Researcher: The target is an SmpA/OmlA family protein from Algoriphagus: MKIRYIVLILVILGVGWFQYDQYQPNRNRENAEKVRLGMTSKEVLHFMGQPDKKSNLFASRVDADTTYQYRAPFASSDGIYISFDKQGRVIHIANE

The starting antibody Fv, numbered sequentially along each chain, is: VH: QVQLQQSGAELVRPGTSVKISCKASGYTFTNYFMGWVKQRPGHGLEWIGDIYPKYGVTNYNEKFKGKATLTADTSSSTAYMQLSSLTSEDSAVYFCATTGTRPSYWGQGTTLTVSS VL: DIQMTQSSSSFSVSLGDRTTITCKASEDIDNKLAWFQQKPGNAPRLLISGATTLETGVPSRFSGSGSGKDYTLSITSLQTEDVATYYCQQQDSTPFTFGGGTKLEIK

In silico complex, binder last:
Amino acid sequence: MKIRYIVLILVILGVGWFQYDQYQPNRNRENAEKVRLGMTSKEVLHFMGQPDKKSNLFASRVDADTTYQYRAPFASSDGIYISFDKQGRVIHIANE
Amino acid sequence: QVQLQQSGAELVRPGTSVKISCKASGYTFTNYFMGWVKQRPGHGLEWIGDIYPKYGVTNYNEKFKGKATLTADTSSSTAYMQLSSLTSEDSAVYFCATTGTRPSYWGQGTTLTVSS
Amino acid sequence: DIQMTQSSSSFSVSLGDRTTITCKASEDIDNKLAWFQQKPGNAPRLLISGATTLETGVPSRFSGSGSGKDYTLSITSLQTEDVATYYCQQQDSTPFTFGGGTKLEIK
Repeated sequence: MKIRYIVLILVILGVGWFQYDQYQPNRNRENAEKVRLGMTSKEVLHFMGQPDKKSNLFASRVDADTTYQYRAPFASSDGIYISFDKQGRVIHIANE
Repeated sequence: QVQLQQSGAELVRPGTSVKISCKASGYTFTNYFMGWVKQRPGHGLEWIGDIYPKYGVTNYNEKFKGKATLTADTSSSTAYMQLSSLTSEDSAVYFCATTGTRPSYWGQGTTLTVSS
Repeated sequence: DIQMTQSSSSFSVSLGDRTTITCKASEDIDNKLAWFQQKPGNAPRLLISGATTLETGVPSRFSGSGSGKDYTLSITSLQTEDVATYYCQQQDSTPFTFGGGTKLEIK
């Protein structure tokens, strides 16, 4: 089998793997557009699924108690962030 | 100290509209949701909806969409609820309440009587 | 919508007794439950948030417990000022529904 066919197969598998890997981040971006201020954490999980991380990341900047972080698409922002107040209500959405 | 002062009792006719006010003091009005709750005599409590005053974003119980309109005036720290097309089913005590504050604060209630 | 059921609408209790009020949700509400006390002519007063967290200024004789769908409010050593109607409210998803209320009376 010629080396150029092996290289072509590896490129096709790499492209396929990248598209597979970006499926969820692209869905995260689309689903985040459905999130509104005042949604509860349960309602956010319905649209977004489980976050990659839960933290107090933006507490001091936006008076948030908890922030859910989701993977963003390749070559976009470093993440999609949904921040909740102490009552679990969305008060900030960073989907850029 | 936090205080939510609601406007006085209303006696109105069916088919009209009314606007109930809730003036907030003692906390940062713009940073907390202001909720509205209905209580009919002998009945329980119903959540109508809320508003985030900083952005004017509202959330409604579907049962009250078209009936209630929530607004906020950040310059006066006052939340408003307008009830339209009034019927006898709208006769109730209406409360405003903060959420996310510690502790939660409630207005004194506004009695609405819709009488033919 | 999540239905909140308080099975007892009223009952009488002797002063100094322990009593419990129950609240059942139609689905798991992840401890997103509040308890309110309301006396006639007054606004509701928040007693318990997050199923178990006692609010500032609430006497320590009040406590909350439960998980999933089943929650309780406990009052130890009932006092005359505890005569009121008690409501649960789920705060897990909108609309934030209340239970029908449980009225405590003194024997």

Modeller: Every structure and outcome here is computed by a prediction model, and none comes from an assay.

Researcher: What does the first step, VH Y55A + T101S, do?

Modeller: It is predicted to improve binding and becomes the running best. In CDR-H2, VH Y55 rests against target L37, whereas alanine only grazes it, so the ring appears dispensable. In CDR-H3, serine gains faint contact with target Q87 and R89. Neither substitution can be credited alone.

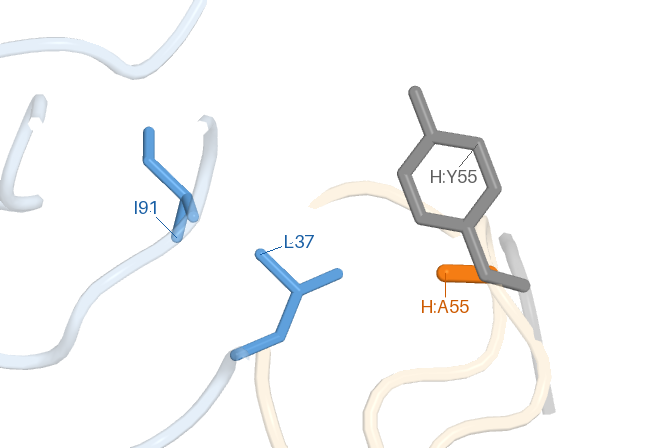
VH Y55A beside target L37 and I91, with the old side chain gray, the new one orange and target residues blue. The close-ups each come from a single predicted structure, whose polar contacts are dashed; the text counts only contacts that most of the models share.

Researcher: With those carried forward, what about VH Y52I + V57F and VL T94I?

Modeller: That design is expected to be a much weaker binder. VH position 52 leaves target I91 for L37, which position 57 still touches. In CDR-L3, isoleucine lacks threonine's hydroxyl, and both side-chain and backbone hydrogen bonds to target E43 disappear. Neighboring VL residues also lose packing on target K42 and E43, though VL Q91 gains target Q87.

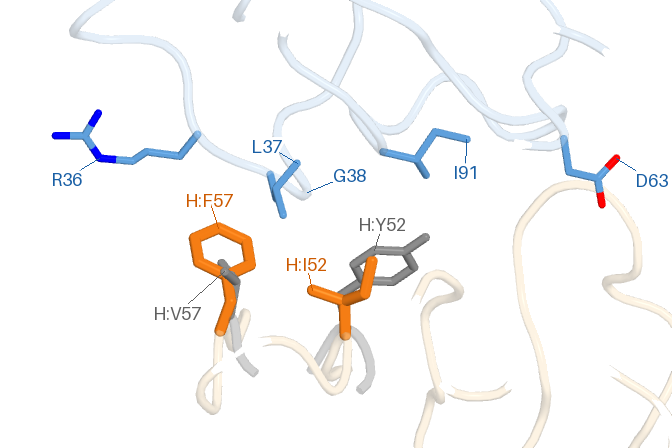
VH Y52I + V57F with target R36, L37, G38, D63 and I91.

Researcher: How does VH N31D + N59D + G100A compare?

Modeller: It is far less likely to bind, by the model, which finds no reliable placement. The original residues make only light contacts, so these explain little. One possibility is that aspartate at VH 31 repels nearby target D63.

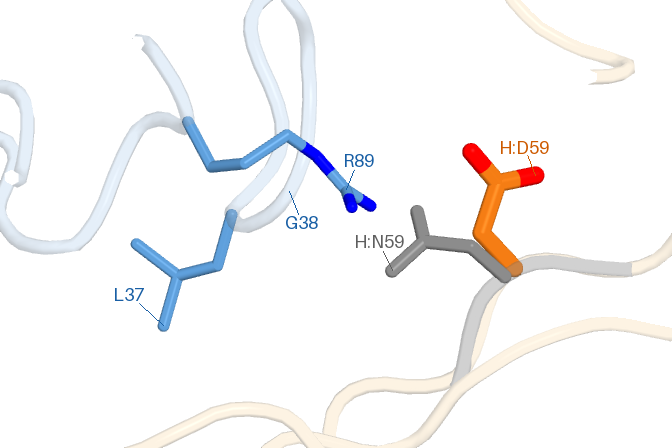
VH N59D laid onto the earlier design's pose, with target L37, G38 and R89.

Researcher: And VH F33I + K54R with VL F96P?

Modeller: The predicted effect is strongly negative, again without a trustworthy pose. VH F33 in CDR-H1 covers target G38, R89 and I91, while VL F96 lies against target T40 and R89. Aromatic faces suit arginine's flat, charged end, so removing both rings plausibly costs more than changing VH K54, which has no lasting contact.

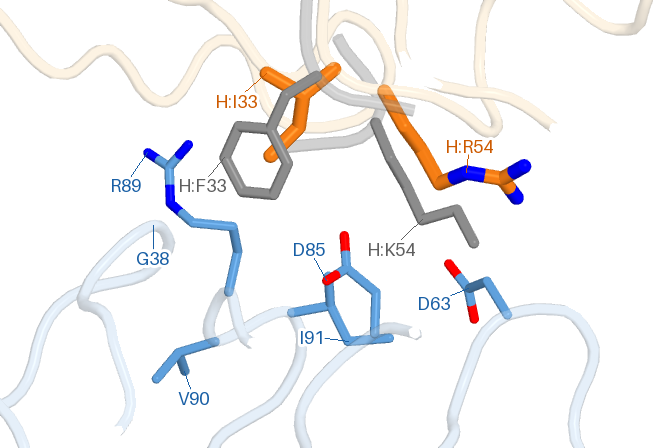
VH F33I + K54R laid onto the earlier design's pose, with target G38, D63, D85, R89, V90 and I91.

Researcher: What happens with VH Y32H + V57A and VL T94H?

Modeller: It is predicted to bind more tightly, and all three substitutions enter the running best. VL H94 keeps threonine's hydrogen bonds to target E43, packs against it and adds a bond to target R89. Histidine can both donate and accept, which may suit a spot between an acid and a base. VH A57 still meets target L37, VH 32 stays off the target, and VH N59 gains a hydrogen bond to the L37 backbone. The improvement belongs to the set.

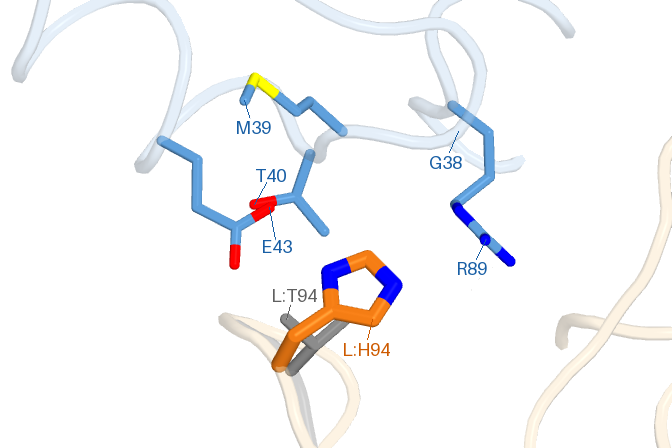
VL T94H with target G38, M39, T40, E43 and R89.

Researcher: From there, what does VH A57G with VL D92E give?

Modeller: A weaker binder is expected. Glycine gives up most of alanine's contact with target L37. VL E92 keeps the backbone hydrogen bond to target T40 and the packing on K42, but loses the salt bridge to that lysine. The charge is unchanged, so side-chain length may matter.

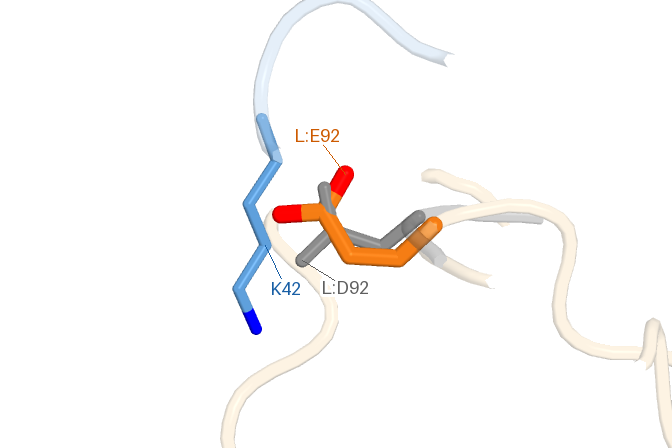
VL D92E beside target K42.

Researcher: What about VH F33H + Y52V + A55D?

Modeller: These are predicted to impair binding severely. Of phenylalanine's three partners, VH H33 keeps only target R89, and VH V52 shifts to target L37, so both let go of I91. VH D55 puts a charge against that leucine, and VH K54 approaches the similarly charged target R61. Lost hydrophobic cover is one likely cost.

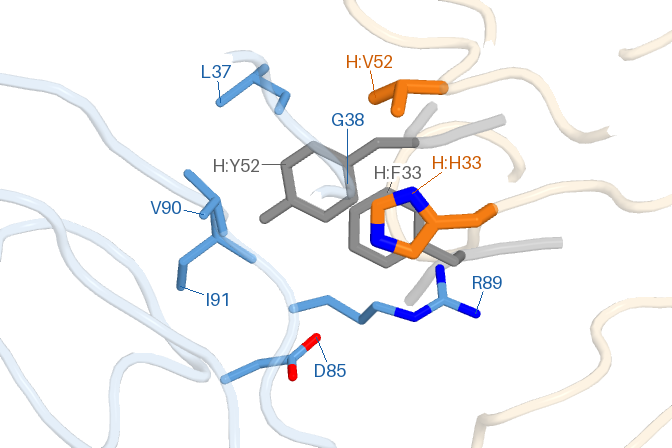
VH F33H + Y52V with target L37, G38, D85, R89, V90 and I91.

Researcher: And VH N59Q with VL S93W?

Modeller: Predicted binding is about unchanged, so the running best stays. Glutamine still touches target G38 but drops the hydrogen bond to the L37 backbone. Tryptophan extends serine's contact with target E43 to K42 and H46, while VL E27 loses its salt bridge to K42. Gains and losses may cancel.

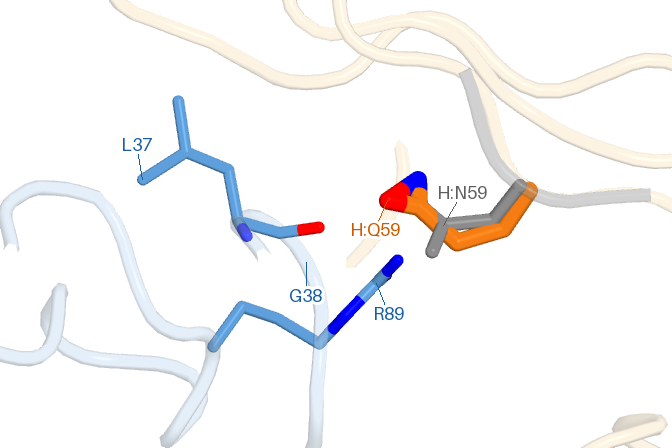
VH N59Q with target L37, G38 and R89.

Researcher: How does VL D92N + H94K fare?

Modeller: By the model, it is much less likely to bind. Neutral asparagine holds the backbone bond to target T40 but loses K42. Lysine trades histidine's bonds for a salt bridge with target E43 and a hydrogen bond to the G38 backbone, bringing positive charge close to R89. VH N59 and VL S93 lose their links to target L37 and E43, and new contacts at target K86 and Q87 apparently cannot compensate.

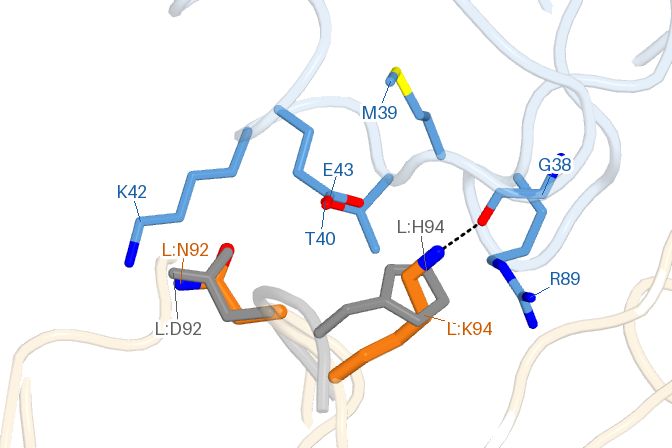
VL D92N + H94K with target G38, M39, T40, K42, E43 and R89.

Researcher: What of VH H32R + N59S with VL F96V?

Modeller: Binding is predicted to be far weaker, and no dependable complex emerges. VH H32 has no regular partner to lose. Serine may be too short to replace VH N59 at target L37 and G38, and valine removes the ring lying on target T40 and R89.

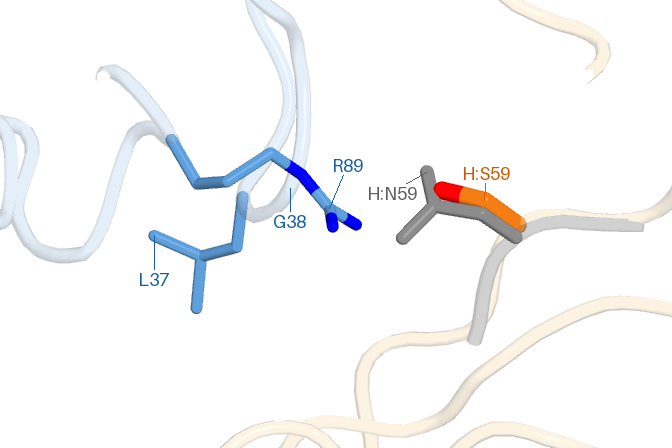
VH N59S laid onto the earlier design's pose, with target L37, G38 and R89.

Researcher: And VL K32G + H94S?

Modeller: The predicted effect is negative. VL S94 retains only the backbone bond to target E43, presumably being too small to span E43 and R89. Glycine in CDR-L1 forfeits a slight touch on target S41, and the salt bridge from VL E27 to target K42 also goes.

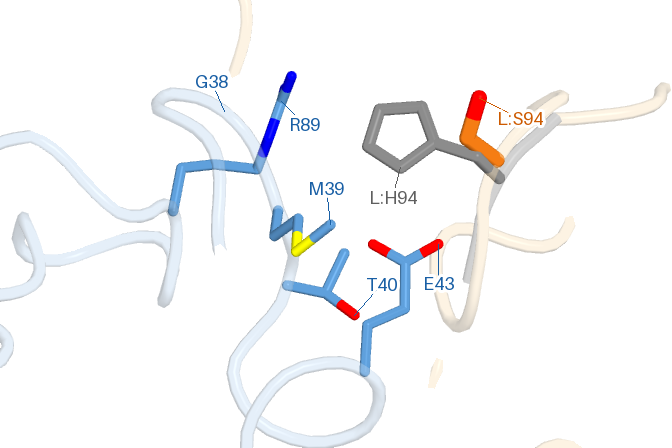
VL H94S with target G38, M39, T40, E43 and R89.

Researcher: What does VH N31S + A55S with VL H94T do?

Modeller: The design is expected to be a weaker binder. The VH positions brush target D63 and L37 as before. Restored threonine keeps both hydrogen bonds to target E43 but loses the packing there and the bond to R89. That supports a role for histidine without isolating it.

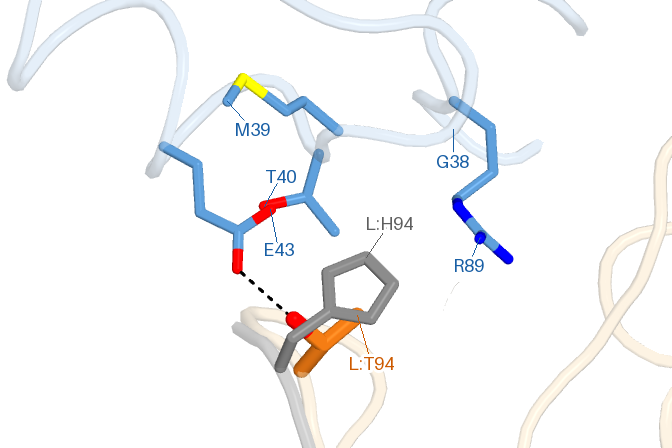
VL H94T with target G38, M39, T40, E43 and R89.

Researcher: How about VH K54D with VL H94K?

Modeller: The pair is predicted to impair binding greatly. VH 54 has no consistent contact either way. VL K94 again pairs with target E43 and bonds to the G38 backbone while sitting near R89. VL D92 and S93 lose packing on target K42 and E43, despite gains elsewhere at target S41 and Q87. Repulsion from R89 could explain both lysine results.

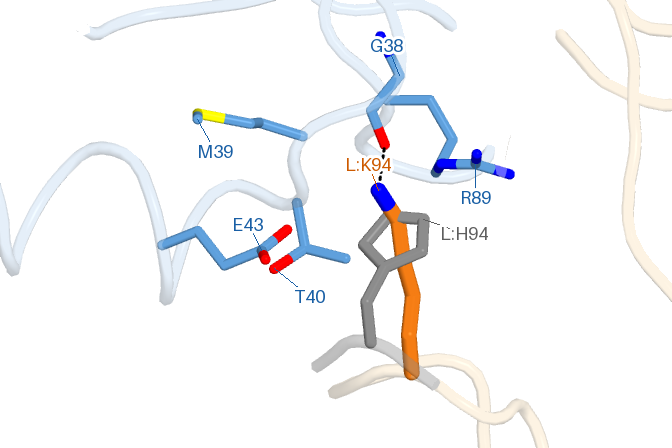
VL H94K with target G38, M39, T40, E43 and R89.

Researcher: And VH S101M with VL D92G?

Modeller: That is less likely to bind, by the model. Methionine, like serine, just skims target Q87. Glycine preserves the backbone bond to target T40 but has no side chain for K42. VL S93 picks up a hydrogen bond to that lysine, yet the salt bridges from VL D92 and E27 both vanish, probably a poor exchange.

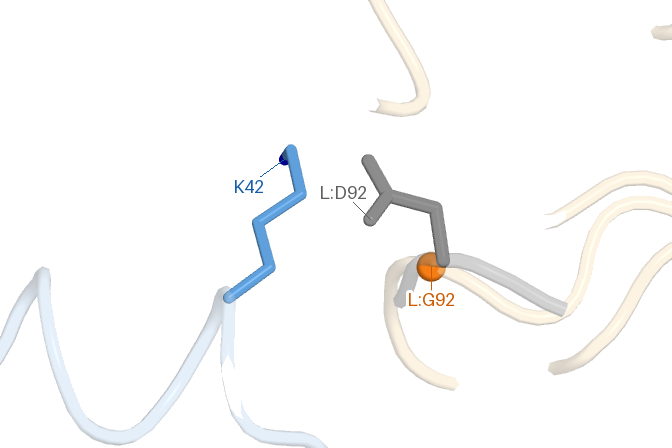
VL D92G beside target K42.

Researcher: What comes of VH F33Y + G100V?

Modeller: It is predicted to bind more weakly. Tyrosine keeps phenylalanine's packing and adds hydrogen bonds to the backbone of target G38 and V90. Valine loses a faint touch on target Q87, while VH T99 gains bonds to it. The contacts do not explain the decline, though replacing glycine might strain CDR-H3.

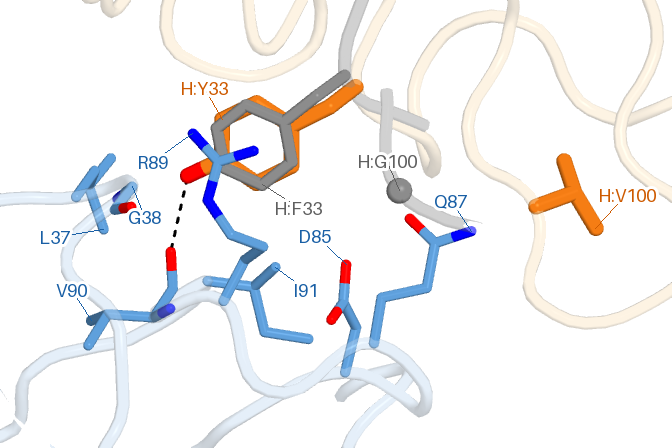
VH F33Y + G100V with target L37, G38, D85, Q87, R89, V90 and I91.

Researcher: What about VH N31I with VL F96R?

Modeller: The predicted effect is negative and large. Isoleucine makes closer contact with target D63, but arginine replaces the ring's packing on target T40 and R89 with a positive charge beside R89. Lost packing and repulsion are the likelier causes.

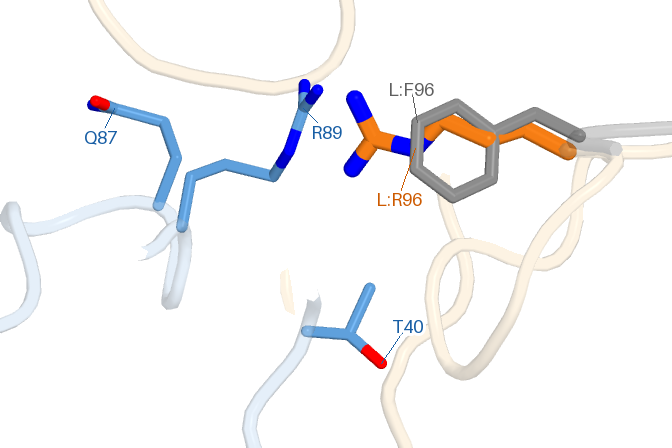
VL F96R with target T40, Q87 and R89.

Researcher: And VH Y52F + N59Q?

Modeller: Expect a weaker binder. Phenylalanine still lies on target I91, and glutamine this time keeps the bond to the target L37 backbone but leaves G38. Since VH N59Q also appears in a neutral step, the missing tyrosine hydroxyl may matter, although no contact shows why.

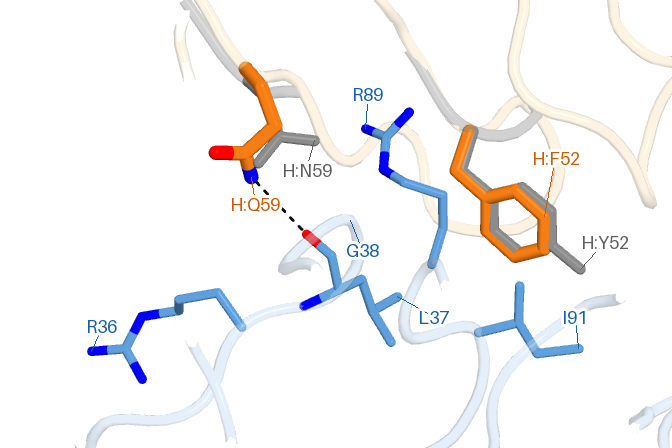
VH Y52F + N59Q with target R36, L37, G38, R89 and I91.

Researcher: Which design is best overall?

Modeller: The one carrying VH Y32H + Y55A + V57A + T101S and VL T94H. It is predicted to bind much more tightly than the start, with moderate confidence in its interface.

Its sequence is: VH: QVQLQQSGAELVRPGTSVKISCKASGYTFTNHFMGWVKQRPGHGLEWIGDIYPKAGATNYNEKFKGKATLTADTSSSTAYMQLSSLTSEDSAVYFCATTGSRPSYWGQGTTLTVSS VL: DIQMTQSSSSFSVSLGDRTTITCKASEDIDNKLAWFQQKPGNAPRLLISGATTLETGVPSRFSGSGSGKDYTLSITSLQTEDVATYYCQQQDSHPFTFGGGTKLEIK

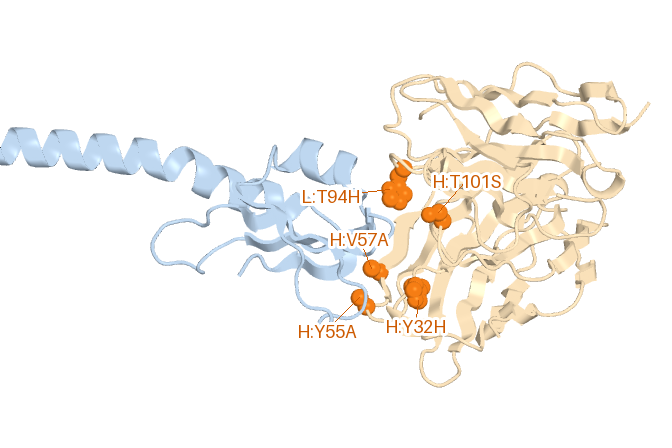
The whole final complex, with the target pale blue, the binder pale orange and side chains that differ from the start as orange spheres.

Researcher: What does this target want from a binder?

Modeller: The predictions favor surrounding target R89 with an acid at VH D50, aromatic rings at VH F33 and VL F96, and a histidine at VL 94 that also bonds to target E43. Target K42 is served by the acids VL E27 and D92, with aspartate preferred at 92, whose backbone also holds target T40. Target I91 suits the rings of VH F33 and Y52. Near target L37, small alanines suffice at VH 55 and 57, with VH N59 bonding to the target backbone.

Because substitutions come in groups, these preferences are inferences. The predictions disfavor positive charge at VL 94 or 96, losing those aromatic rings and giving up the salt bridges to target K42, and extra hydrogen bonds alone do not guarantee a gain.